# Side-chain changes in a minibinder against UPF0235 protein Meso_3232

The binder covered a surface made mostly of loops on UPF0235 protein Meso_3232, from Alphaproteobacteria. Prolines, alanines and glycines there offered small nonpolar patches and accessible backbone, alongside arginines, lysines and a glutamate.

Target sequence: MPPSSWSRRSKNGIEIFVRLTPKSSSDAIEGVTEGPDGQAFLKARVRAIPEAGKANEALERLLASALGVPRRDVAVSSGAASRRKTVSITGDAAPLIASLDTIAEKRQGGGASAET

Starting binder, 73 residues: SNMTIDEILAALDVKVRALHEHRPSPEEIRAIAQQAINITVDALESGEIDEDDYDYVIDFLREFERKKLREAQ

The predicted pose of the binder on its target:
């Protein structure tokens, strides 16, 4: 399975690296970007403020909806207090990676505020 | 800088977990939140995080502390 530089396999599925912008006008996946040291991450934005995990919860719902997986299978696993997060997604890694790559390709180069 | 971004994020995760895992006293809640704030201030001053990272973390910590103190009364 080809690895993605913004995702990796984990024990129970995959982990993805996310940079979250809170307090935005919409909940949206914005595509993949690469930092100056070569680390890639998925950009996302949510309306929610960072307060009490509200932004984390909004991100988890956004990803679960986009991947078509149960909400309980998506969780912020590190960076709860930071806009730089790792998100754990439980499930079969190969189909999940394929779905994420499709989502990233469709949104590359610009944010779509309405994906449905 | 004393800490890398990955070490900063891990240290903050430890503090957030400590606020969740036991029923800390109000004094413990305030101390843990202050320790997390100090980590964040040091990270900004060293240049490891920018002002957007700082604002995010501070907003989270202050609201989280307020919520935990309310629950502890």
């Amino acid at each position: 399975m080809p690895p993605s530089s913004w995702s990796r396999r984990s024990k129970n599925g995959i982990e993805i690296f996310v940079r979250l912008t809170p307090k935005s006008s919409s909940d949206a996946i914005e595509g993949v970007t690469e930092g100056p040291d070569g680390q890639a991450f998925l950009k996302a934005r949510v309306r929610a403020i960072p307060e009490a995990g509200k932004a984390n919860e909004a991100l988890e719902r956004l990803l679960a909806s986009a991947l078509g997986v149960p909400r309980r299978d998506v969780a912020v696993s590190s960076g709860a207090a930071s806009r730089r997060k790792t998100v754990s997604i439980t499930g079969d890694a190969a189909p999940l990676i394929a779905s994420l790559d499709t989502i990233a390709e469709k949104r590359q180069g610009g944010g779509a505020s309405a994906e449905t | 800088s004393n800490m890398t971004i990955d070490e900063i994020l891990a240290a903050l995760d430890v503090k957030v977990r400590a606020l969740h895992e036991h029923r800390p006293s109000p004094e413990e809640i305030r101390a843990i939140a202050q320790q997390a704030i100090n980590i964040t201030v040091d990270a900004l001053e060293s240049g490891e995080i920018d002002e957007d990272d700082y604002d995010y973390v501070i907003d989270f910590l202050r609201e989280f502390e307020r919520k935990k103190l309310r629950e502890a009364q």

Binder helix 3 laid Y56 and F60 against the target loops containing P50 and A81, while helix 1 reached target S78 and R84. Binder D50, D53 and D59 formed salt bridges with basic target residues.

All structures and binding outcomes described here were computed, not measured. Each mutant was compared with its parent, the best design up to that point, and its mutations were carried forward only if predicted binding improved.

## V57→T

V57→T, in binder helix 3, was predicted to boost binding. Valine had only grazed target A81 and S82, whereas threonine packed against A81 and hydrogen-bonded to its backbone. The two side chains are similar in shape, so the gain probably came from adding a hydroxyl without adding bulk. This mutant became the parent.

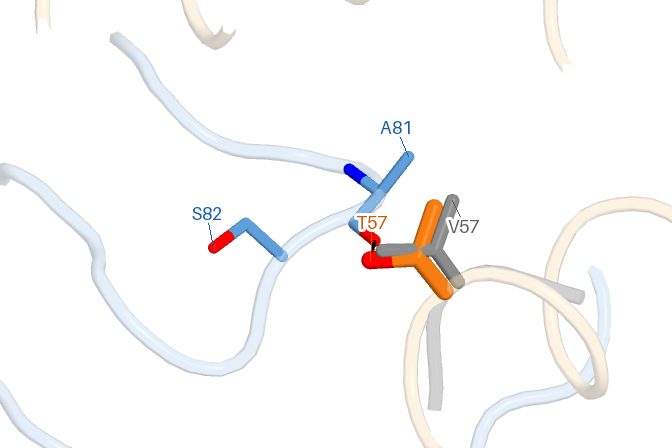
V57→T beside target A81 and S82, with the old side chain gray, the new one orange and target residues blue. Dashes in these pictures mark polar contacts in a single prediction; the text counts only contacts that most of the models share.

## D13→L + F64→M

Computed binding went down sharply with D13→L + F64→M. In the parent, D13 of helix 1 hydrogen-bonded to target S78 and the backbone of G79 and A80, while F64 of helix 3 rested on target A52. Leucine cannot supply those hydrogen bonds, but the mutant had no reliable pose, and the two effects could not be separated.

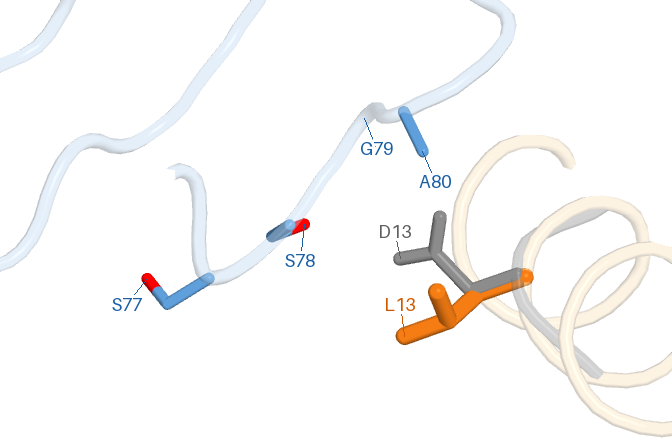
D13→L overlaid on the parent's pose, near target S78, G79 and A80.

## I5→Q + Y56→V

I5→Q + Y56→V was predicted to destabilize the complex greatly. I5 in helix 1 had touched target R84. Y56 in helix 3 had nestled among target P22, P50, A81, S82 and R83 and hydrogen-bonded to K85. No dependable pose emerged. Valine lacks tyrosine's reach and hydroxyl, a plausible cause, although Q5 may have contributed.

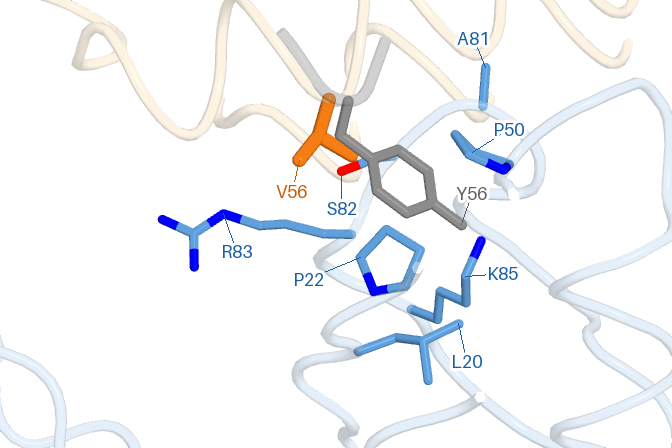
Y56→V placed on the parent's pose, among target residues including P22, P50 and K85.

## D42→E

D42→E left computed binding essentially unchanged. Neither acid at this helix 2 position made lasting contact with the target, which probably explains the indifference. Elsewhere, binder D59 gained contact with target P50 as binder F60 lost it, and binder E63 reached target A52. The parent was retained.

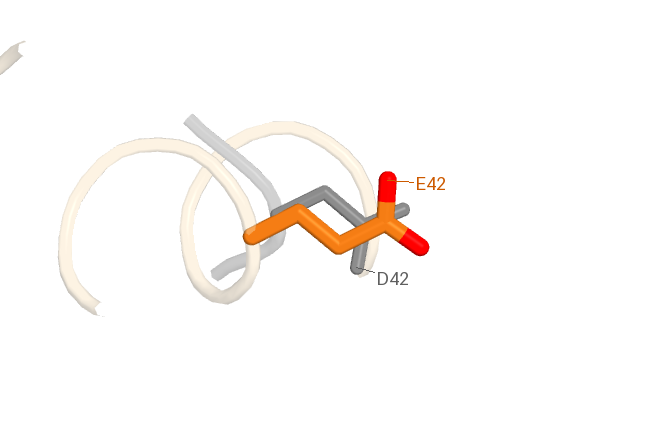
D42→E, with no target residue near enough to draw.

## T57→L + F60→Y

The modelled interaction got much weaker with T57→L + F60→Y, both in helix 3. T57 had bonded to the backbone of target A81, and F60 had lain against target P50, E51, A52, A80 and A81. The mutant could not be placed with confidence. Removing one hydroxyl, crowding another into a packed site, or both could have been responsible.

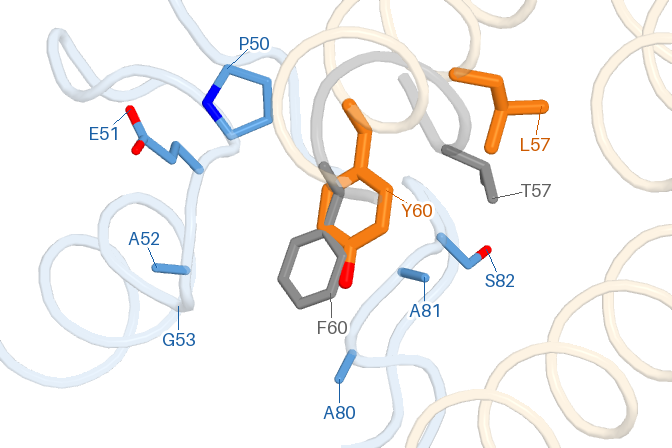
T57→L + F60→Y with target P50 to G53 and A80 to S82.

## D13→A + D53→Y

D13→A + D53→Y was predicted to diminish binding severely. Binder D13 had held the target's S78 to A80 stretch through hydrogen bonds, and D53 in helix 3 had formed salt bridges with target R83 and R84. With both carboxylates gone, no convincing pose remained, and either loss might have sufficed.

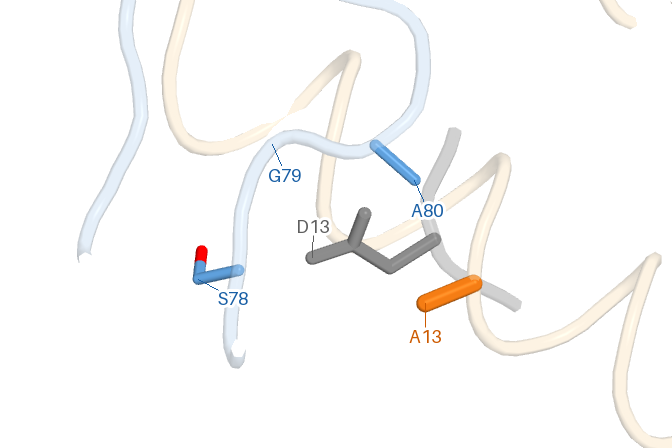
D13→A superimposed on the parent's pose, beside target S78, G79 and A80.

## F60→L

With F60→L alone, computed binding went down steeply. The binder's phenyl ring had spanned two target loops, touching P50 to A52 on one and A80 and A81 on the other. The leucine mutant had no trustworthy pose. Since leucine is also hydrophobic, the site seemed to depend on the ring's size or flat shape.

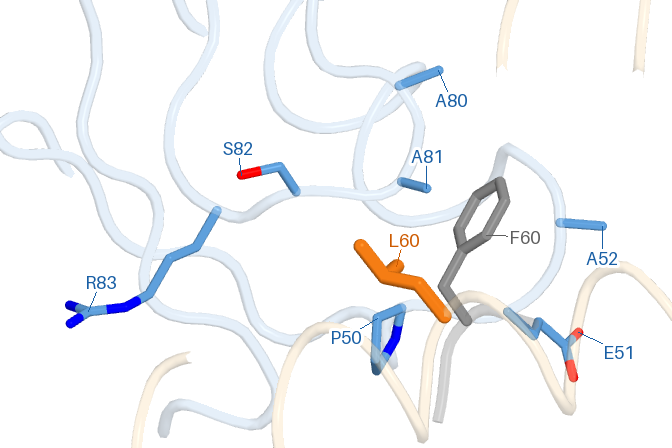
F60→L set on the parent's pose, with target P50 to A52 and A80 to R83.

## D53→Y

D53→Y by itself made the modelled interaction far weaker. A bulky neutral ring replaced the binder acid that had paired with target R83 and R84, and the bound arrangement became uncertain. Lost charge pairing was a likely reason. This mutation was thus damaging even without the accompanying D13→A.

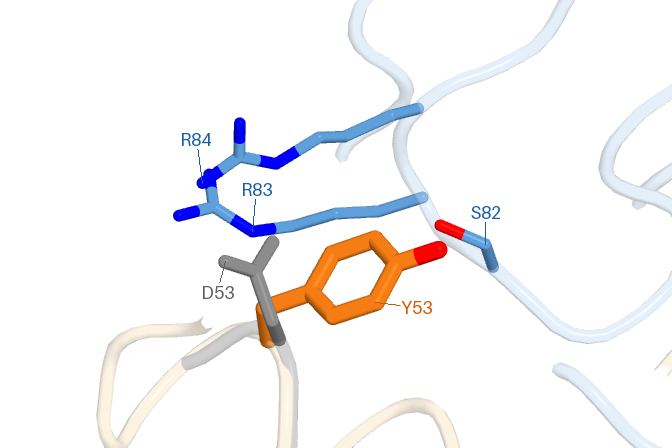
D53→Y overlaid on the parent's pose, near target S82, R83 and R84.

## D13→N

D13→N was predicted to destabilize the complex markedly. Binder D13 had hydrogen-bonded to target S78, G79 and A80, but no reliable pose showed what asparagine did instead. Asparagine is about the same size, yet it is neutral and trades one acceptor oxygen for a donor group. That suggested the target segment needed the carboxylate itself.

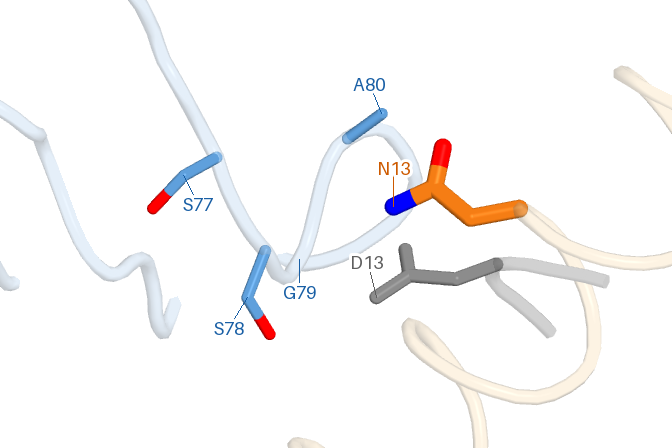
D13→N placed on the parent's pose, next to target S77 to A80.

## Y56→R + T57→F

Computed binding went far down with Y56→R + T57→F. The binder gave up the ring lying against target P22 and P50, along with the hydroxyls bonded to target K85 and A81, and its placement became doubtful. Arginine may have been repelled by target R83 and K85, and phenylalanine may have been too large, but neither mutation was tested alone.

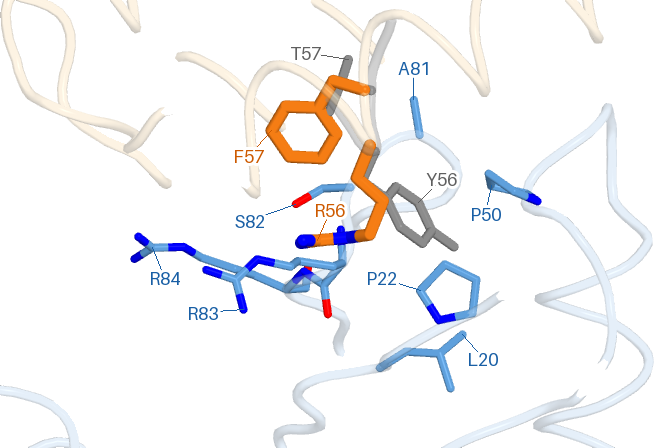
Y56→R + T57→F laid onto the parent's pose, with target P22, P50 and A81 to R84.

## D13→L + D50→E

D13→L + D50→E was predicted to diminish binding greatly. Leucine again removed the binder's means of bonding to target S78, G79 and A80. D50, in a binder loop, had paired with target R83, and glutamate preserved that charge. No credible pose resulted. The other losses involving position 13 cast suspicion on leucine without clearing E50.

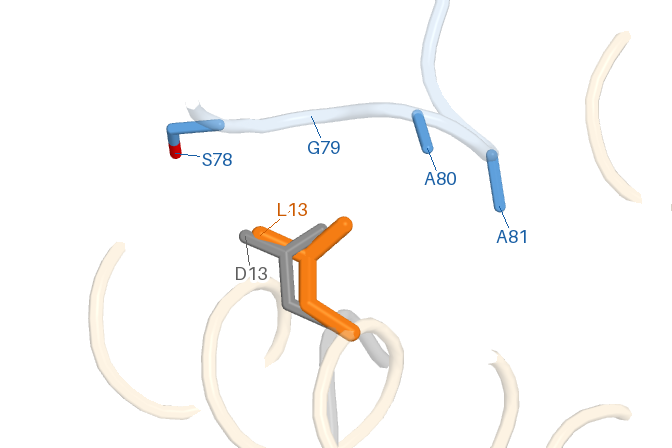
D13→L superimposed on the parent's pose, alongside target S78 to A81.

## D13→T

The modelled interaction also got much weaker with D13→T. The binder's hydrogen bonds to target S78, G79 and A80 had no clear counterpart, since the mutant's pose was unreliable. Threonine is polar, but its short, branched, neutral side chain apparently could not stand in for two charged oxygens.

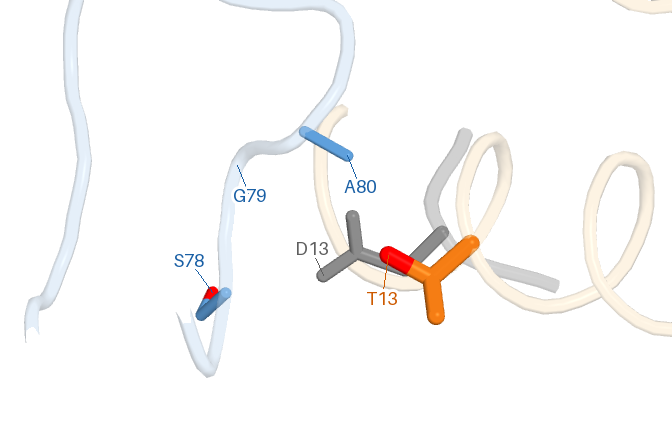
D13→T set on the parent's pose, by target S78, G79 and A80.

## D53→R

D53→R was predicted to destabilize the complex severely. It reversed the charge of the binder residue that had bridged target R83 and R84, and no well-defined pose was found. Repulsion may have added to the damage, but neutral tyrosine had also fared badly, so the missing salt bridges were the simplest shared explanation.

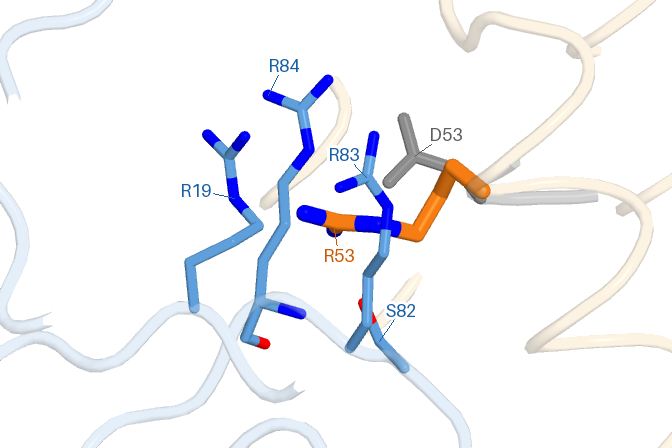
D53→R overlaid on the parent's pose, with target R19, S82, R83 and R84.

## L9→I + D59→E

Computed binding went up with L9→I + D59→E. In helix 1, L9 had only brushed target S82 and R84, whereas I9 packed against R84. In helix 3, E59 kept the salt bridge to target K23 and, being longer, also touched target P50. The added packing apparently outweighed a closer approach to the like-charged target E51, though neither mutation could be credited alone. Both passed into the new parent.

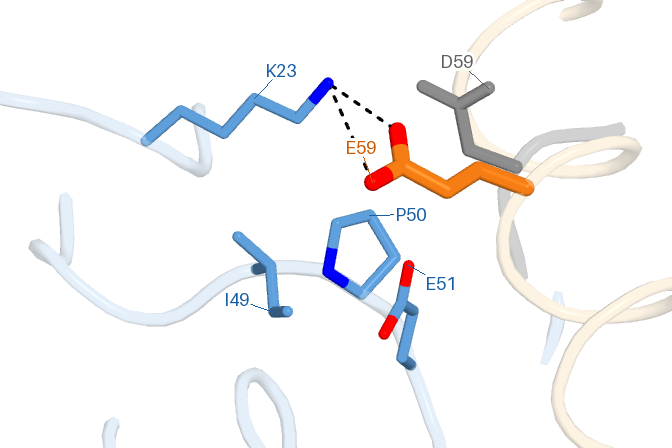
D59→E near target K23, I49, P50 and E51.

## I5→Q + I9→Q

I5→Q + I9→Q was predicted to diminish binding. Both helix 1 isoleucines had leaned on target R84. Q5 kept that contact and added a hydrogen bond to it, while Q9 instead bonded to target S78 and touched G79. Binder T57 also gained packing against target A81. The contacts alone did not explain the loss, but perhaps the new bonds failed to repay the cost of stripping water from two amides.

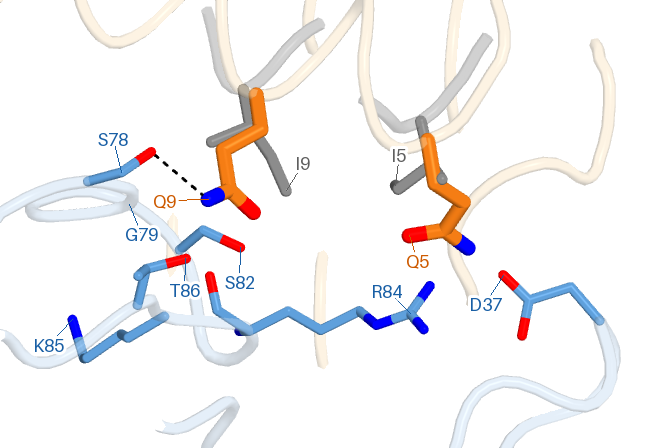
I5→Q + I9→Q amid target residues including S78, G79 and R84.

## E63→G + F64→L

E63→G + F64→L, in helix 3, was predicted to stabilize the complex. E63 had pressed against target E51 and A52, bringing two negative charges together, while glycine hardly reached either. F64 had no persistent contact in this parent, and leucine just grazed target A52.

Binder F60 gained a backbone-to-backbone hydrogen bond with target A52 and packing against G53, and binder I9 shifted from target R84 to S82. Less repulsion and bulk may have let the helix settle against the loop, though the two mutations were not separated. This mutant became the parent.

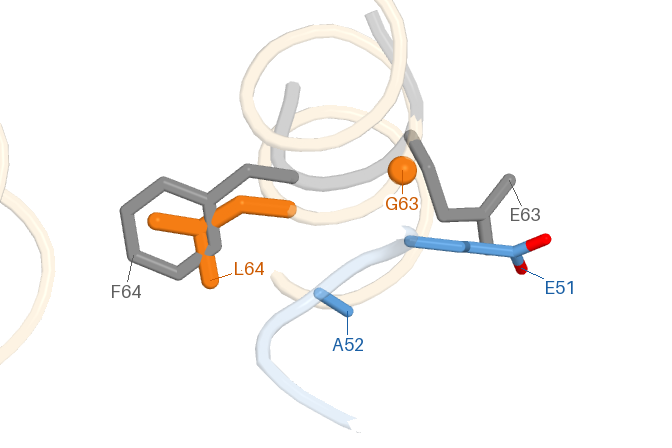
E63→G + F64→L beside target E51 and A52.

## Y56→Q + T57→Y

The modelled interaction got far weaker with Y56→Q + T57→Y. Binder Q56 still touched target P22 and P50 but lost tyrosine's packing against A81 to R83 and its hydrogen bond to K85. Binder Y57 lay against target A81 and S82, bonding to S82 instead of the A81 backbone. Binder D13 gained a bond to the target A80 backbone, while binder I5 left target R84. A tyrosine at 57 apparently could not make up for the original pair.

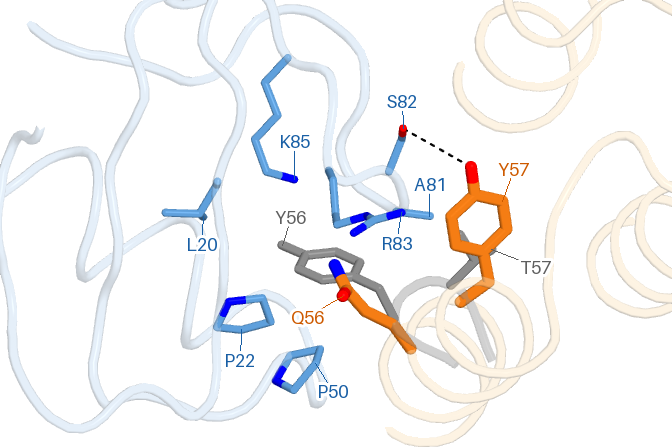
Y56→Q + T57→Y with target P22, P50, A81 to R83 and K85.

## E51→G + I58→M

Computed binding held about steady with E51→G + I58→M. These two positions in binder helix 3 made no sustained target contact before or after mutation, consistent with their having little influence on the interface. Neither mutation was kept.

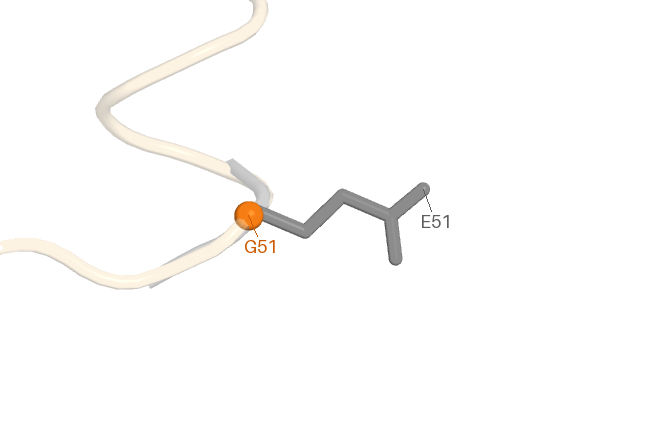
Binder E51→G, with no target residue close enough to show.

## D13→A + T57→V

D13→A + T57→V was predicted to diminish binding sharply. Binder D13 had bonded to target S78 and the G79 backbone, whereas alanine made no lasting contact. Binder V57 lost the bond to the target A81 backbone and only skimmed A81 and S82. Both probably contributed, since valine had already trailed threonine at 57 and other replacements of D13 had been costly alone.

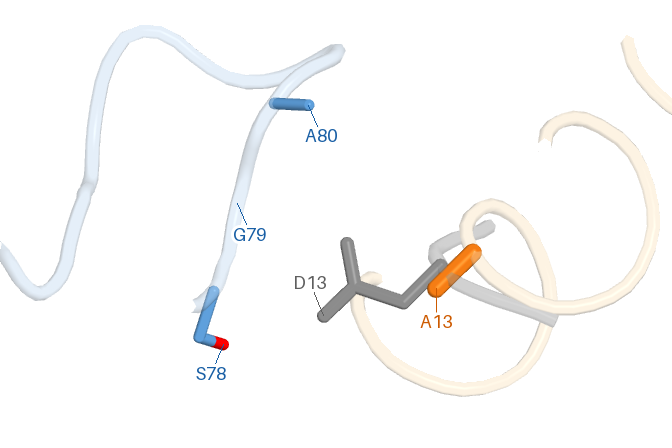
D13→A near target S78, G79 and A80.

## What this target wants from a binder

The best design overall carried L9→I + V57→T + D59→E + E63→G + F64→L. Its modelled interaction was far stronger than that of the starting binder, and its interface was predicted with confidence.

Final sequence: SNMTIDEIIAALDVKVRALHEHRPSPEEIRAIAQQAINITVDALESGEIDEDDYDYTIEFLRGLERKKLREAQ

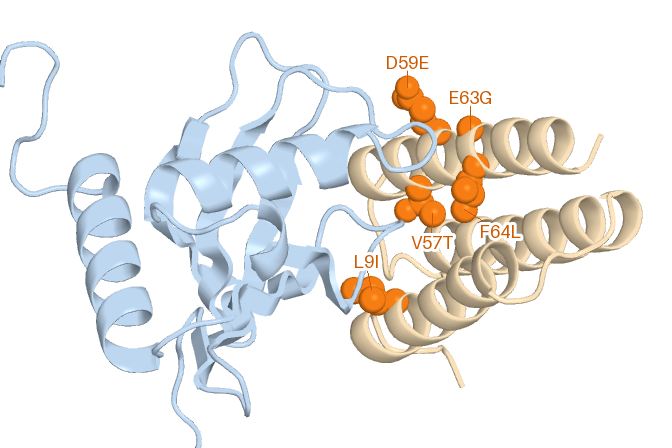
The whole final complex, with the target pale blue, the binder pale orange and side chains that differ from the start as orange spheres.

The predictions favored an aromatic center on binder helix 3. Tyrosine at 56 packed among target P22, P50 and A81 to R83 and bonded to K85, while phenylalanine at 60 spanned target A52, G53, A80 and A81. Around these rings they favored short polar side chains: aspartate at 13 for target S78 and the G79 backbone, threonine at 57 for the target A81 backbone, and aspartate at 53 for target R83.

Complementary charges completed the final interface, with binder D50 meeting target R83, binder E59 meeting target K23, and binder R66 meeting target E51. On the evidence of paired mutations only, the predictions also preferred isoleucines over glutamines at binder positions 5 and 9, and smaller, uncharged residues at 63 and 64.

The changes to avoid, as modelled, were replacing binder D13 even with asparagine, putting a bulky neutral or positive residue at 53, and exchanging F60 for leucine. Every pair that replaced Y56 or T57 also fared poorly, and an acid at binder position 63, facing target E51, appeared best left out.